A tryptophan on a strand, next to a helix bearing acidic and nonpolar side chains, marks the site considered here. The target comes from a bacterial ABC transporter, and the binder is a nanobody.

Target sequence: MQYQLVLQVPADSLEGFDALLEFEDRLISELAGAGDVDGHDFGSGEINFFIITANPNLAFERCVDLLSHVGLLHHVVAAYRSLNSDEYSVVWPKTFHGEFNVA

Starting nanobody: QVQLQESGGGLVQAGGSLRLSCAASGRISRFSLMGWYRQAPGKERELVATIFRSGRKRYADSVRGRFTIARDNAKNTVYLQMNSLNPEDTAVYYCNALAFDVELNELYEYWGQGTQVTVSS

Every structure and outcome below is computed, and none has experimental support. Numbering runs sequentially along each chain, without an antibody scheme.

That tryptophan is target W92. At the start, the binder's CDR3 lies against it and target F60, CDR1 meets target E61 and V64, and CDR2 covers target D65, S68 and H69.

## Candidate 1: R30Y

For R30Y, the predicted outcome is a large gain of affinity. The CDR1 arginine forms a salt bridge with target E61, whereas tyrosine hydrogen-bonds to that glutamate and packs against it. A ring offering both surface and a hydroxyl may suit this spot better than a flexible charge. This becomes the current lead.

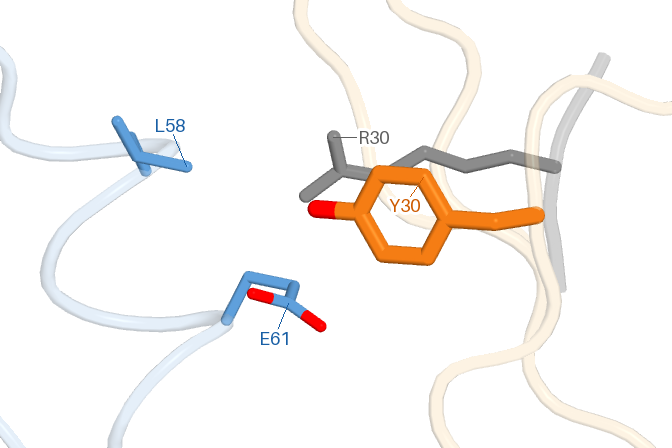
R30Y near target L58 and E61, with the old side chain gray, the new one orange and target residues blue. Throughout, dashed lines are the polar contacts of just the one model drawn; the text goes by what most predictions agree on, which may be fewer bonds.

## Candidate 2: Y30R, R56K, E109I

When Y30R, R56K and E109I are modeled together, the complex is strongly destabilized. No reliable pose emerges. The edits undo the tyrosine, alter CDR2's salt-bridge partner for target D65, and remove the CDR3 carboxylate that hydrogen-bonds to target H74. Their effects cannot be separated, and the current lead stays.

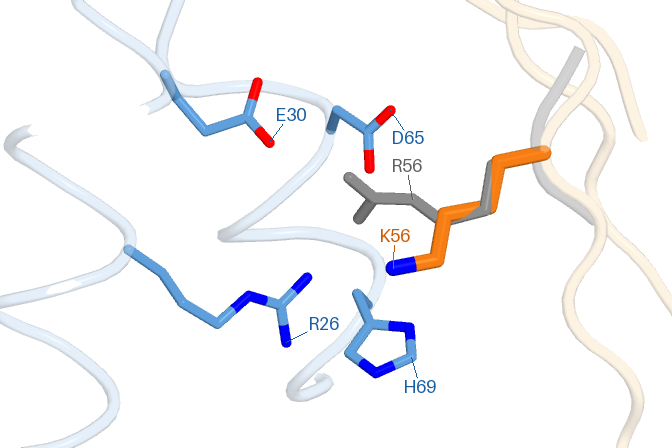
R56K, laid onto the earlier pose, near target R26, E30, D65 and H69.

## Candidate 3: R58L

The predicted interaction between the target and the R58L variant benefits. In CDR2, arginine hydrogen-bonds to the backbone of target S68 and H69, while leucine only grazes them. Target H74 also trades a hydrogen bond with binder E109 for one with framework Y37. These contacts do not readily explain the gain, but R58L is carried forward.

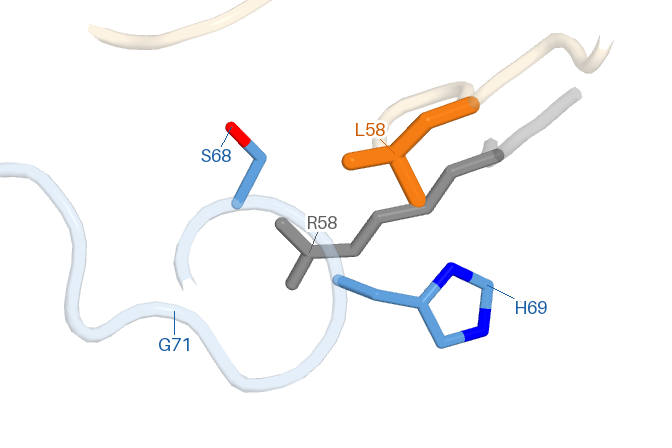
R58L near target S68, H69 and G71.

## Candidate 4: S32N, F52Y, F100I

S32N, F52Y and F100I render the binder much less potent in the prediction, with no dependable placement on the target. In the current lead, binder S32 hydrogen-bonds to target E61, F52 rests on target D65 and S68, and F100 covers target N57, L58 and E61. Each CDR changes, so no single edit can be blamed. All are discarded.

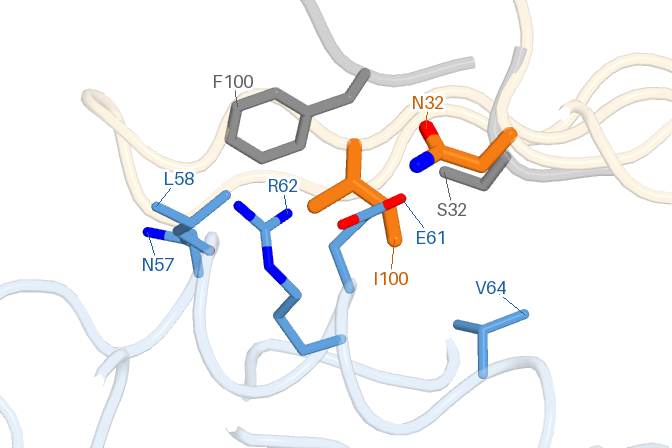
F100I and S32N, laid onto the earlier pose, near target N57, L58, E61, R62 and V64.

## Candidate 5: Y30H, S32Q, L33N

Modeling Y30H, S32Q and L33N suggests far poorer binding. These CDR1 edits replace both hydroxyls that bond to target E61 and put a polar amide where leucine meets target V64. Either change could matter, but the pose is too uncertain to tell. The current lead is unchanged.

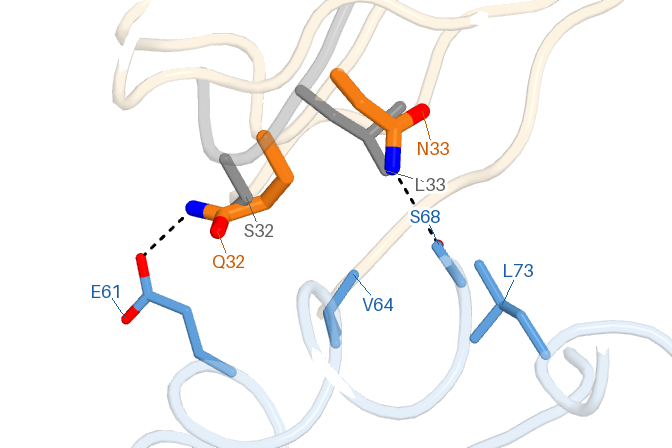
S32Q and L33N near target E61, V64, S68 and L73.

## Candidate 6: S32N, L58F, L98F

For S32N, L58F and L98F, the prediction is a large loss of affinity, again without a credible pose. Every side chain grows, including CDR3's L98, which fits against target V64 and W92. Crowding is plausible, though unproven, and the edits are dropped.

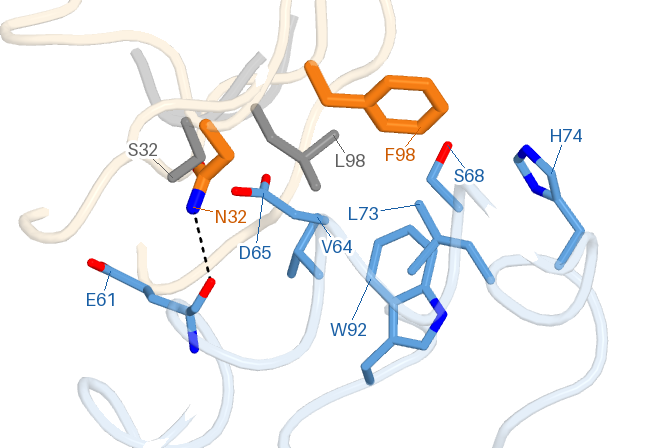
L98F and S32N near target E61, V64, D65, S68, L73, H74 and W92.

## Candidate 7: K57T

When K57T is modeled, the complex is stabilized. This CDR2 lysine has no lasting contact with the target, and threonine only brushes target H69. Binder F52, however, now packs on that histidine, so the benefit may come indirectly through loop shape. K57T joins the current lead.

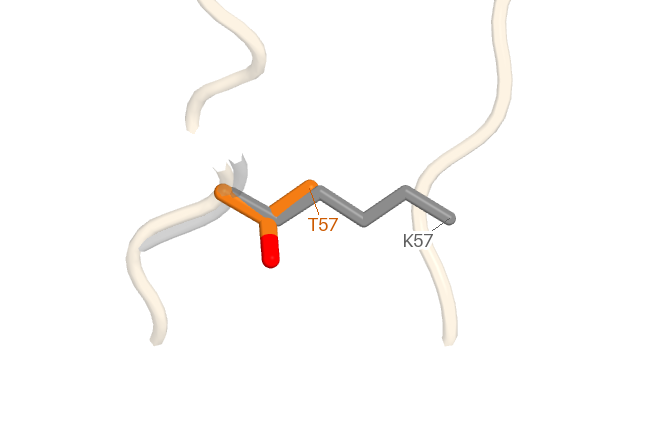
K57T, with no target residue close enough to be drawn.

## Candidate 8: F100M

The computed interaction between the target and the F100M variant suffers. Methionine keeps this CDR3 position against target N57 and E61 but loses target L58. A broad, rigid ring probably covers the start of the helix better than a flexible chain. Phenylalanine stays.

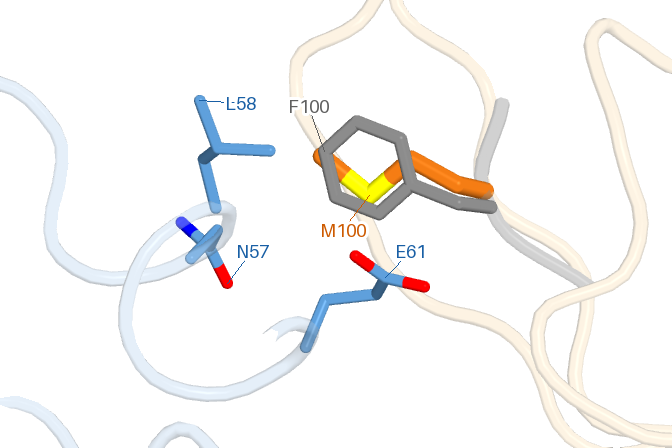
F100M near target N57, L58 and E61.

## Candidate 9: S32D

S32D is predicted to make the binder far less potent, and no trustworthy pose remains. Serine donates a hydrogen bond to target E61. Charged aspartate cannot, and it likely repels the glutamate as well. The edit is set aside.

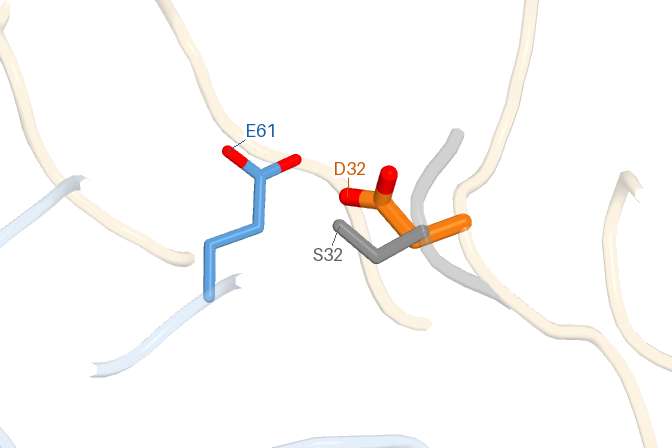
S32D near target E61.

## Candidate 10: S32T, F52H, R56S

Modeling S32T, F52H and R56S suggests better binding. Binder T32 keeps the hydrogen bond to target E61 and adds packing on target V64, plausibly through its methyl group. H52 retains target D65 but gives up S68 and H69. Binder S56 replaces a salt bridge to target D65 with a hydrogen bond, still bonds to H69, and removes a positive charge near target R26. The edits share the credit and form the current lead.

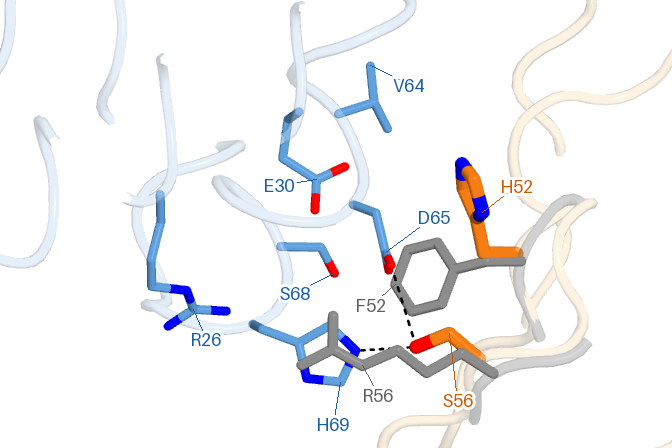
R56S and F52H near target R26, E30, V64, D65, S68 and H69.

## Candidate 11: L58N, L98V, L107I

For L58N, L98V and L107I, the predicted outcome is a gain of affinity. Binder N58 keeps the packing on target H69 and adds a hydrogen bond to the backbone of target S68. In CDR3, V98 still meets target V64 and W92. I107 holds target F60 and W92 and adds E61, though a backbone bond to target K94 disappears.

Elsewhere, binder Y108 settles on target K94, E109 and framework W111 engage target H74, and Y30 eases away from target E61. The compact side chains may help the surfaces fit together. All three edits are kept.

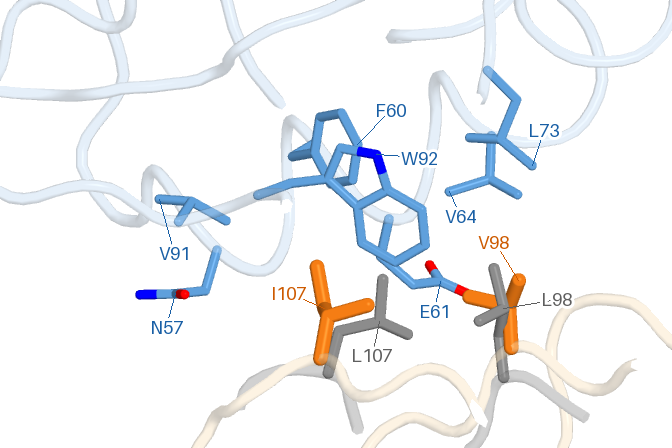
L107I and L98V near target N57, F60, E61, V64, L73, V91 and W92.

## Candidate 12: Y30L, Y108T, E109D

When Y30L, Y108T and E109D are modeled, the complex is destabilized. Binder L30 loses the tyrosine's faint contact with target E61. In CDR3, T108 scarcely reaches target K94, and D109 stays on target W92 without bonding to H74. Shorter reach may explain the loss, despite a new salt bridge from binder R53 to target E61. The current lead stands.

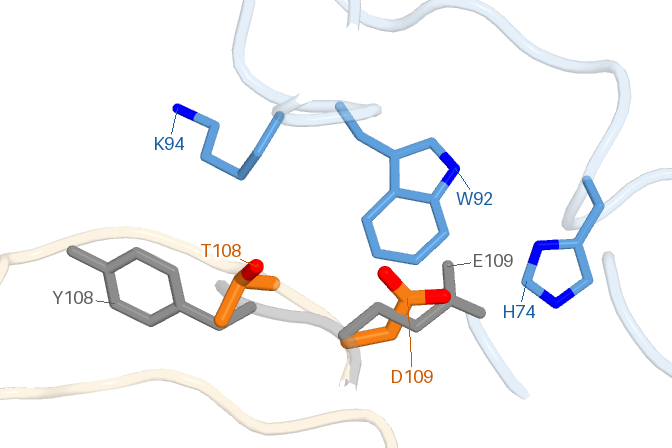
E109D and Y108T near target H74, W92 and K94.

## Candidate 13: F100R

The modeled interaction between the target and the F100R variant suffers greatly. Phenylalanine by now packs only on target E61. Arginine adds a salt bridge there and touches target L58, yet hydrogen bonds vanish between binder T57 and target H69, and between binder N105 and target N55. The new ion pair apparently cannot make up for the ring, so F100 remains.

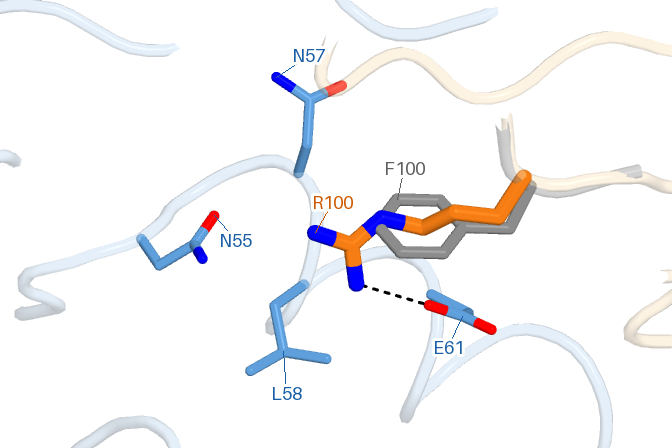
F100R near target N55, N57, L58 and E61.

## Candidate 14: N58Y

N58Y renders the binder much less potent in the prediction. Asparagine engages target S68 and H69, whereas tyrosine lies against target G71. Binder F100 gains packing, but T32 no longer packs on target E61, nor V98 on target V64. The bulky ring seems to shift the whole binder, and it is not kept.

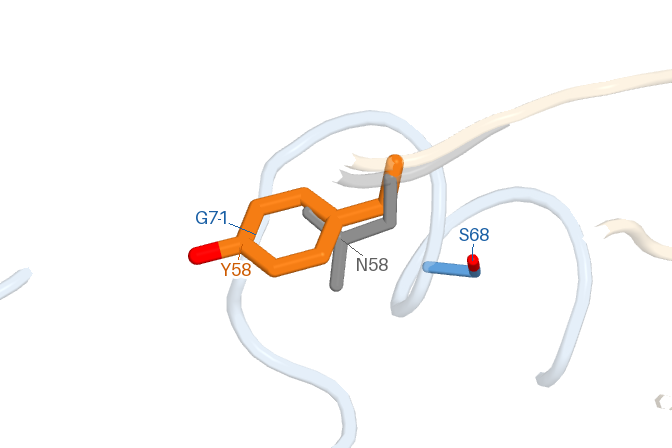
N58Y, with the old binder laid onto the new pose, near target S68 and G71.

## Candidate 15: N58D, E106D, Y108V

Modeling N58D, E106D and Y108V suggests far poorer binding. Binder D58 hydrogen-bonds to target H69 but loses the S68 backbone, perhaps because it lacks the amide's donor. In CDR3, D106 preserves the salt bridge to target K94, while V108 loses the tyrosine's packing there. No one edit is isolated, and the current lead holds.

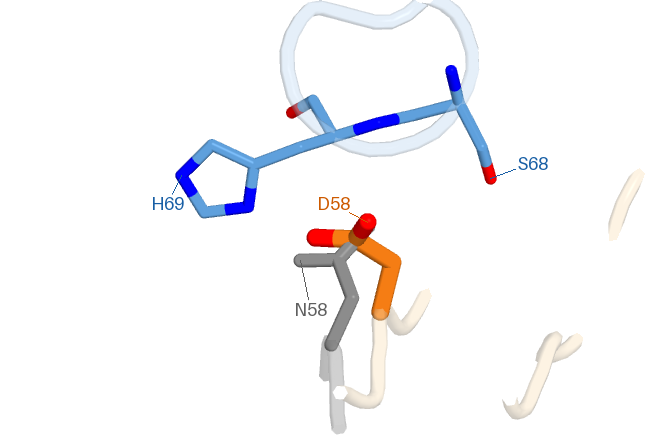
N58D near target S68 and H69.

## Candidate 16: T32G, S56K, I107F

For T32G, S56K and I107F, the prediction is a large loss of affinity, with no convincing pose. Glycine removes the hydroxyl facing target E61, lysine may reintroduce repulsion from target R26, and phenylalanine may crowd target F60 and W92. These remain conjectures, and the edits are dropped.

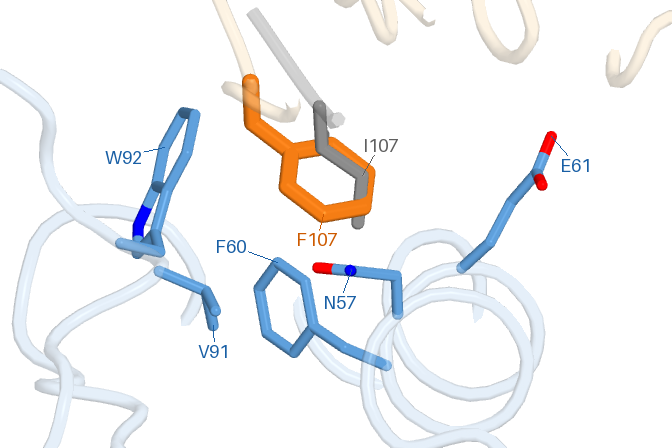
I107F near target N57, F60, E61, V91 and W92.

## What the target wants

The best design overall is candidate 11, carrying R30Y, S32T, F52H, R56S, K57T, R58N, L98V and L107I. It has a confidently modeled interface and is predicted to bind far better than the start.

Final nanobody: QVQLQESGGGLVQAGGSLRLSCAASGRISYFTLMGWYRQAPGKERELVATIHRSGSTNYADSVRGRFTIARDNAKNTVYLQMNSLNPEDTAVYYCNAVAFDVELNEIYEYWGQGTQVTVSS

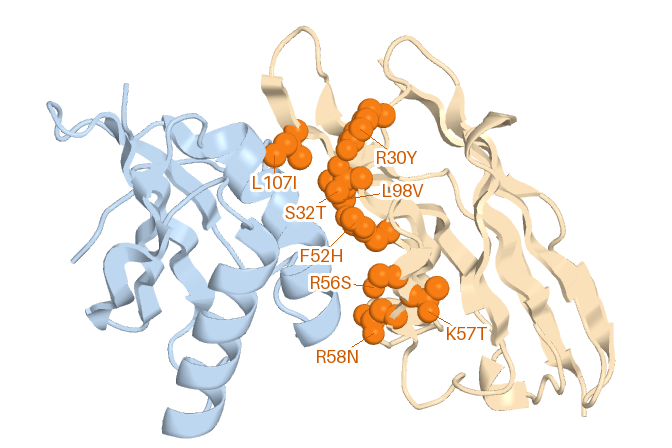
The final complex, with the target pale blue, the binder pale orange and side chains that differ from the start as orange spheres.

Around target E61, the predictions favor a small hydroxyl side chain at binder position 32 and phenylalanine at 100. Tyrosine is preferred over arginine at 30, although its final contact is faint. Target F60, V64 and W92 are well served by aliphatic residues at binder positions 33, 98 and 107.

Along target D65, S68 and H69, the models favor modest, uncharged CDR2 side chains: H52, S56, T57 and N58. Target K94 is met by binder E106 and Y108, and target H74 by binder E109, Y37 and W111. Many of these preferences rest on grouped edits or unvaried positions, so they are less certain.

The clearest things to avoid, judging from single edits in the predictions, are aspartate at binder position 32, tyrosine at 58, and methionine or arginine at 100.